Client: The target is recombination protein RecR from Rickettsia felis: MNKTNDNDIDQLIYLFSKLPGLGSRSARRIVLYLLQDKDVRLKSLINNLVEIDKKIVKCEICGNMDTENICCICSSEYRDKSVIAVVETVAELWAMERSSNFKGLYHVLGHNLSAASRQNPSILRLPELLKRCFAENIKEVIIATNSTLEGQTTAYFITEYLREHPAKISRLASGIPIGGELDYLDEGTLSAAINLRQPFE

The starting minibinder is: MSLREQARRFKAKIEARLEKHFAEEAERGDPADARRQLQLVKGILDELFDVDDDFKREYLRRVLGRANEAARRRRQ

Folding the sequences together gives this model.
Amino acid sequence: MNKTNDNDIDQLIYLFSKLPGLGSRSARRIVLYLLQDKDVRLKSLINNLVEIDKKIVKCEICGNMDTENICCICSSEYRDKSVIAVVETVAELWAMERSSNFKGLYHVLGHNLSAASRQNPSILRLPELLKRCFAENIKEVIIATNSTLEGQTTAYFITEYLREHPAKISRLASGIPIGGELDYLDEGTLSAAINLRQPFE
Amino acid sequence: MSLREQARRFKAKIEARLEKHFAEEAERGDPADARRQLQLVKGILDELFDVDDDFKREYLRRVLGRANEAARRRRQ
Repeated sequence: MNKTNDNDIDQLIYLFSKLPGLGSRSARRIVLYLLQDKDVRLKSLINNLVEIDKKIVKCEICGNMDTENICCICSSEYRDKSVIAVVETVAELWAMERSSNFKGLYHVLGHNLSAASRQNPSILRLPELLKRCFAENIKEVIIATNSTLEGQTTAYFITEYLREHPAKISRLASGIPIGGELDYLDEGTLSAAINLRQPFE
Repeated sequence: MSLREQARRFKAKIEARLEKHFAEEAERGDPADARRQLQLVKGILDELFDVDDDFKREYLRRVLGRANEAARRRRQ
């Protein structure tokens, strides 16, 4: 085996090919595109990645990504602090913010149940949710997990987990395709699902 | 009540809802596919509620401990 051909370009292509939605051909095209004009394309990307790595943290309250330890949503005086939408990841949080006029707060679980069940369930922020519901006197919890197998299972887990808390529990209205992720919905569809949410038992 | 018994009861309540959900899905679609999906979900729950695993036991102690505290507050 030739140990001397550890090509830095090949390593970068490999790293990009591990990203969701990218294969080897797409990763190669991206890397070569960046290298065609390093001063404009590559250095701009590097500088932005360095800044994001320095500045972005997880919100201590809800798990959102922001530049402050308590994110702009949790710290906003204009939000309805009695309503929490529970989402699986930040991607769903951003989709709801982009696509609706939702005025409540969020709780990001972090991962789905399948990831939690394999090794370390502490990555799933359920104990933090219940603690928060009592501490902040939450009146409604909207279960906004994806319409996937794991998202629906999580919905039933949350419902049973919050049974003794007085908050109302609701689920996004039907109309989201089975297996659908909120991030891929058009804005009108997601807004309607939130506005027409149903009690969840 | 022991952690094992608490976990068993909590898991059973979630499984009952899932069984109802997938029975309804079977009526609307492919019954064999609904049955397979239900078994996958039950497998996930079996792993999550494995109280013999040190990480699962500690996580469940936290999760179920908070739920029991909530029930006590509501009744008292």

Consultant: Every structure and binding outcome here is a computed prediction, not a measurement.

Client: Binder I14 rests against target F157 and E160. With I to V at position 14, would it lose grip?

Consultant: No, its predicted grip tightens, making this the running best. V14 keeps both contacts and adds target Y156, so the shorter side chain may seat helix 1 better.

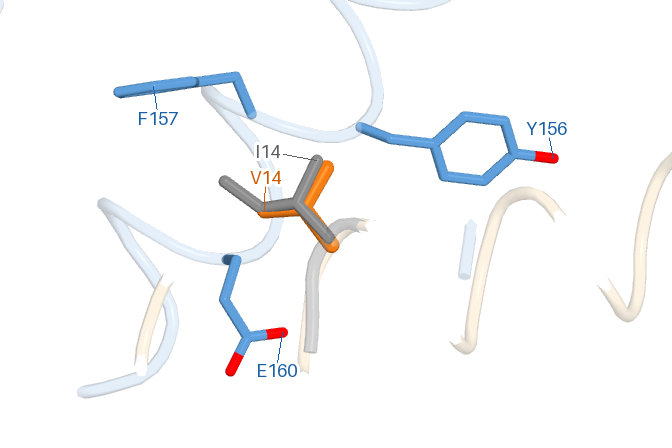
I to V at position 14, with the old side chain gray, the new one orange, and target Y156, F157 and E160 blue. Only one of the repeated predictions is pictured each time, with dashes for its possible hydrogen bonds; the discussion ignores those that don't recur across predictions.

Client: Binder L40, in helix 2, touches target L149. What does L to Q at position 40 do to binding strength?

Consultant: Predicted strength is about unchanged, so L40 stays. Glutamine still meets target L149, suggesting this contact tolerates a polar tip.

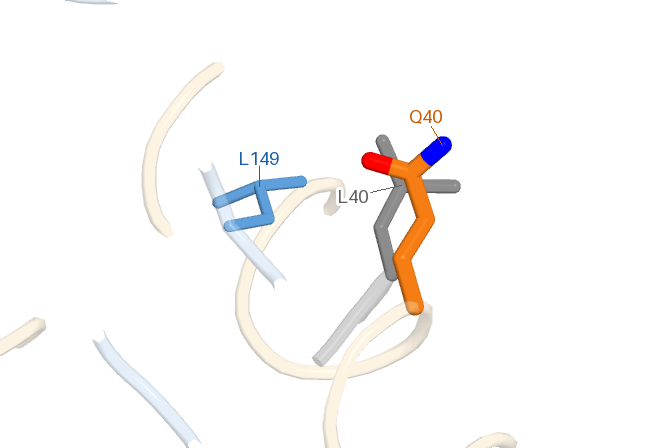
L to Q at position 40, beside target L149.

Client: Binder F10 lies against target F157, E160 and Y161, and binder F55 against target N120 and P121, while binder E58 has no steady partner. F to K at position 10, F to L at position 55 and E to W at position 58: keep or toss?

Consultant: Toss; predicted binding is far worse, with no reliable pose. Putting a charge against the target's aromatic rings may be costly, but no swap is isolated.

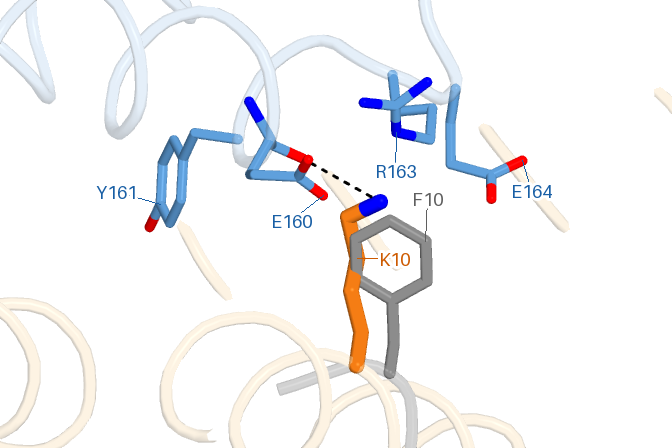
F to K at position 10, with the old binder overlaid on the new pose, near target E160, Y161, R163 and E164.

Client: Besides F10's contacts, helix 1 has R17 lying on target Y156 and salt-bridging E160, and F22 grazing target L149. How would F to Y at position 10, R to F at position 17 and F to M at position 22 fare?

Consultant: Likely far worse than the running best, and the binder cannot be confidently placed. Phenylalanine cannot replace arginine's salt bridge, and tyrosine's hydroxyl may fit poorly, though neither explanation is established.

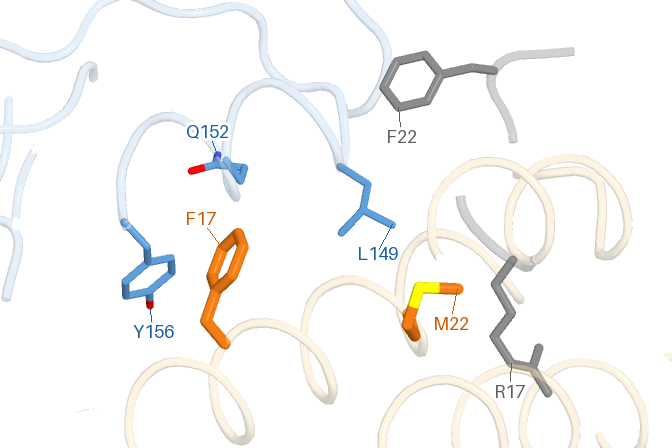
R to F at position 17 and F to M at position 22, with the old binder overlaid on the new pose, near target L149, Q152 and Y156.

Client: Binder V41 touches target L149, binder R62 skims target S122, P127 and E128, and binder V63 meets target P127, F157 and Y161. Do V to A at position 41, R to E at position 62 and V to M at position 63 improve affinity?

Consultant: Yes, predicted affinity is better, and this becomes the running best. A41 only brushes the target, E62 rests on target P127, and M63 lies against target F157 and Y161. Flexible methionine may suit those rings, but the credit belongs to the three swaps together.

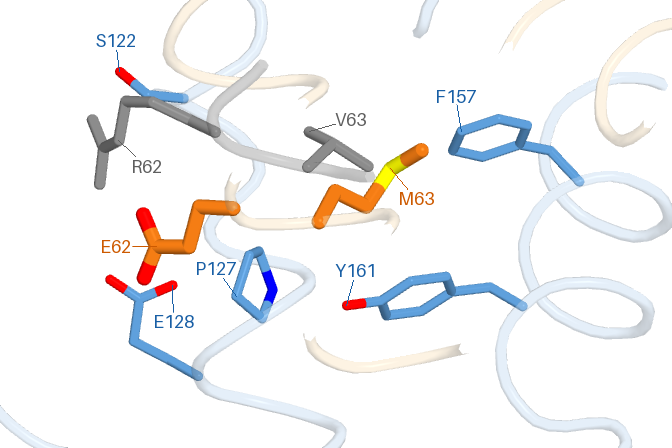
V to M at position 63 and R to E at position 62, with target S122, P127, E128, F157 and Y161.

Client: Binder I44 contacts target L113 and S114, binder L45 grazes target T153, and binder A67 touches target Y161. Would ordering I to S at position 44, L to M at position 45 and A to S at position 67 give me a better binder?

Consultant: No, a worse one is predicted. S44 hydrogen-bonds to target S114 but leaves L113, M45 reaches target F157, and S67 makes only glancing contacts. Binder R17 also loses its salt bridge. The lost packing and charge pairing may outweigh the gains.

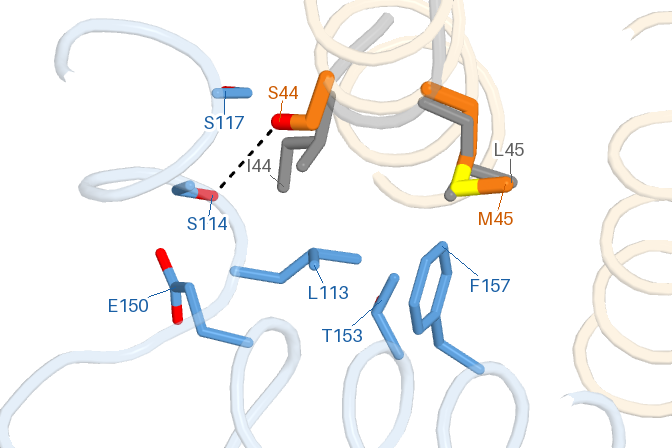
I to S at position 44 and L to M at position 45, with target L113, S114, S117, E150, T153 and F157.

Client: Binder L48 sits against target L113, S117 and P121. Would L to F at position 48 loosen the grip?

Consultant: No, the modelled grip tightens slightly, so this design becomes the running best. F48 keeps those partners and adds target L124 and F157, probably filling a hydrophobic hollow more fully.

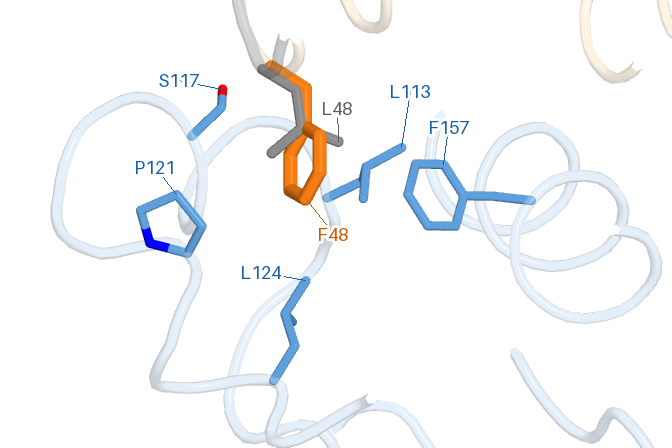
L to F at position 48, with target L113, S117, P121, L124 and F157.

Client: Binder V14 meets target Y156, F157 and E160, binder E47 skims target S117 and R118, and binder Y59 covers target P121, S122 and P127. What is the impact of V to Y at position 14, E to S at position 47 and Y to F at position 59?

Consultant: Predicted binding strength falls sharply, leaving no trustworthy pose. Since valine outranks isoleucine at position 14, tyrosine may be too bulky there, though the other swaps could contribute.

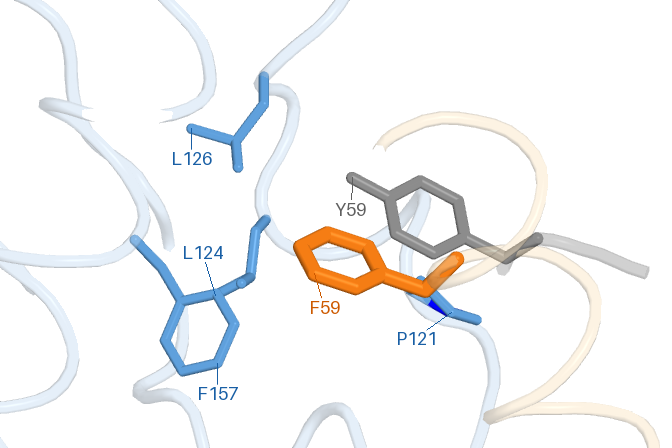
Y to F at position 59, with the old binder overlaid on the new pose, near target P121, L124, L126 and F157.

Client: Binder E47 makes only light contact, binder K56 touches target P121 and hydrogen-bonds to the S117 backbone, and binder E62 meets target P127. E to R at position 47, K to D at position 56 and E to I at position 62: keep or toss?

Consultant: Either; predicted binding is similar, so the running best stands. R47 grazes target S117, D56 keeps target P121 without the hydrogen bond, and I62 has no steady partner. These charges seem dispensable, unless their effects cancel.

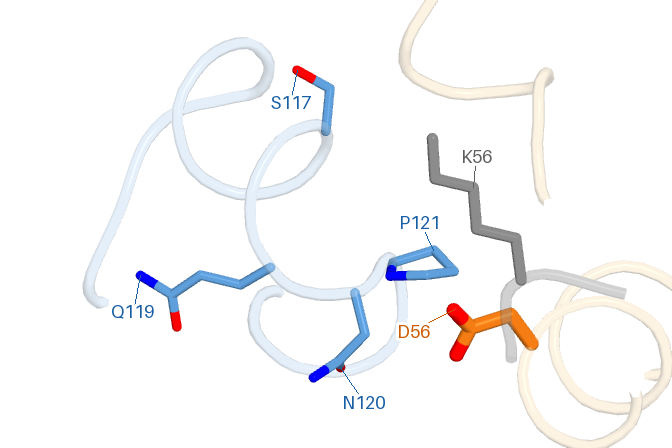
K to D at position 56, with target S117, Q119, N120 and P121.

Client: Binder R66, in helix 3, brushes target P127, L130, K131 and Y161. How would R to V at position 66 fare?

Consultant: Likely on par with the running best, which stays. V66 settles against target P127, L130 and K131, but contacts lost from binder H21, I44 and L45 may offset that.

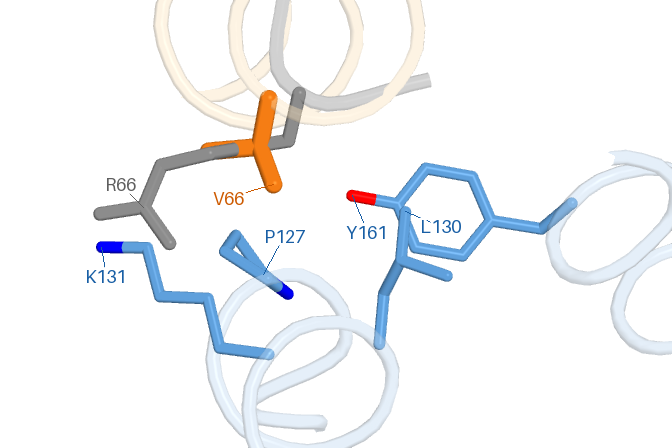
R to V at position 66, with target P127, L130, K131 and Y161.

Client: Binder A67 rests on target Y161. Does A to Q at position 67 give better affinity?

Consultant: No, expected affinity is about equal, so A67 stays. Glutamine adds target L130 and hydrogen bonds to the target backbone at E160 and Y161. Again, packing lost along the binder's other helices may cancel the gain.

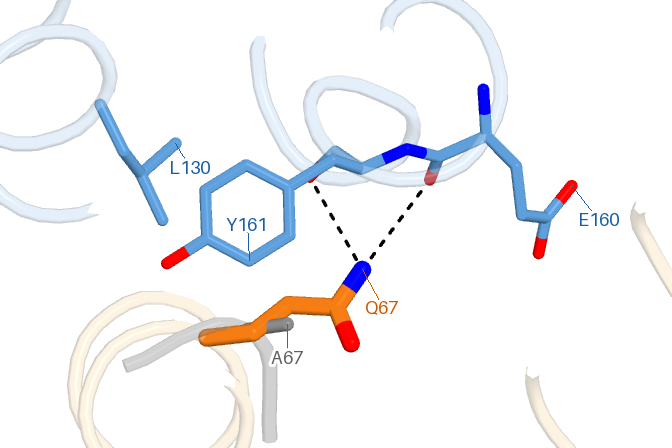
A to Q at position 67, with target L130, E160 and Y161.

Client: Binder R74, near the chain's end, just reaches target E164. Would ordering R to Q at position 74 give me a better binder?

Consultant: No, an equivalent one is predicted, so R74 stays. Q74 lies against target E164 and hydrogen-bonds to its backbone, but at the interface's edge that may be worth little more than bonding to water.

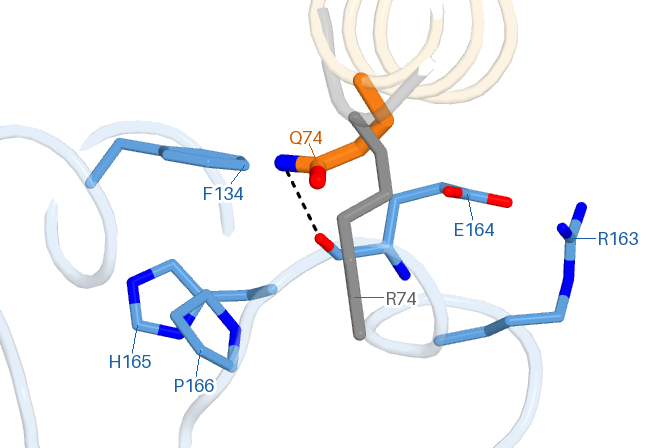
R to Q at position 74, with target F134, R163, E164, H165 and P166.

Client: Binder A41 grazes target L149 and T153, binder Y59 covers target P121, S122 and P127, and binder M63 meets target L126, F157 and Y161. Would A to N at position 41, Y to M at position 59 and M to I at position 63 cost grip?

Consultant: Yes, the predicted grip loosens greatly. N41 hydrogen-bonds to target T153, but M59 leaves both target prolines, and I63 shifts onto them, away from target L126 and F157. Losing the tyrosine ring and methionine's reach at 63 plausibly hurts, though the swaps cannot be separated.

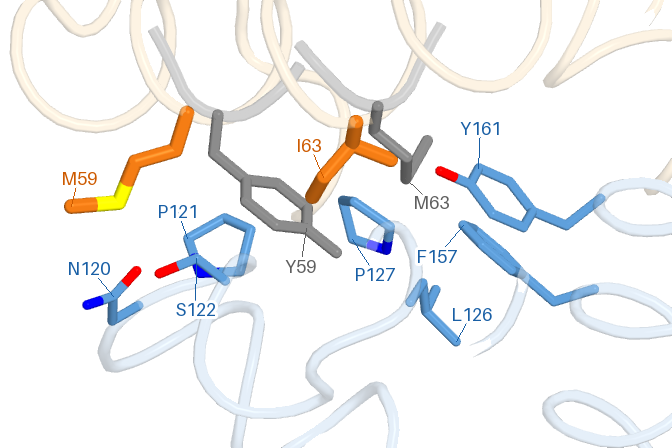
M to I at position 63 and Y to M at position 59, with target N120, P121, S122, L126, P127, F157 and Y161.

Client: Binder R66 still only skims target P127, L130, K131 and Y161. How does R to A at position 66 affect binding strength?

Consultant: Computed strength is essentially unaffected, and the running best stands. A66 touches target P127. With arginine, valine and alanine ranking alike, this side chain probably contributes little.

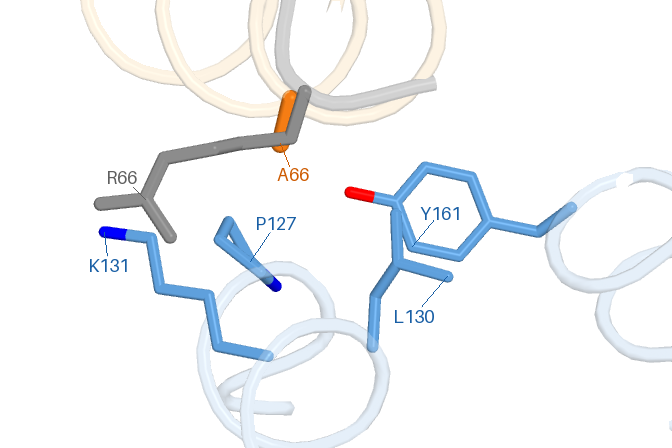
R to A at position 66, with target P127, L130, K131 and Y161.

Client: Which design is best overall?

Consultant: The one combining I to V at position 14, V to A at position 41, L to F at position 48, R to E at position 62 and V to M at position 63. It is predicted to bind far better than the start, with a confidently modelled interface.

Its sequence is: MSLREQARRFKAKVEARLEKHFAEEAERGDPADARRQLQLAKGILDEFFDVDDDFKREYLREMLGRANEAARRRRQ

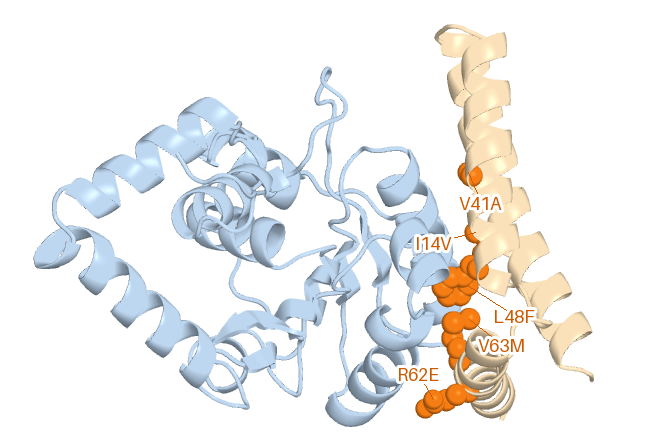
The final complex, with the target pale blue, the binder pale orange, and side chains that differ from the start as orange spheres.

Client: What does this target want from a binder?

Consultant: The predictions favor hydrophobic packing around target F157 and Y161, supplied by binder F10, V14, L45, F48, F49 and M63. Single swaps support a compact valine at 14 and, slightly, an aromatic ring at 48. Grouped swaps suggest, less certainly, keeping phenylalanine at 10, arginine at 17 for target E160, a hydrophobic side chain at 44 for target L113, tyrosine at 59 for the target's prolines, and methionine at 63.

Binder positions 40, 66 and 74 tolerate the swaps tried, and extra hydrogen bonds from 67 or 74 bring no predicted gain. The likely things to avoid are charge at 10, bulk at 14, losing the salt bridge at 17, and trading central packing for small polar side chains.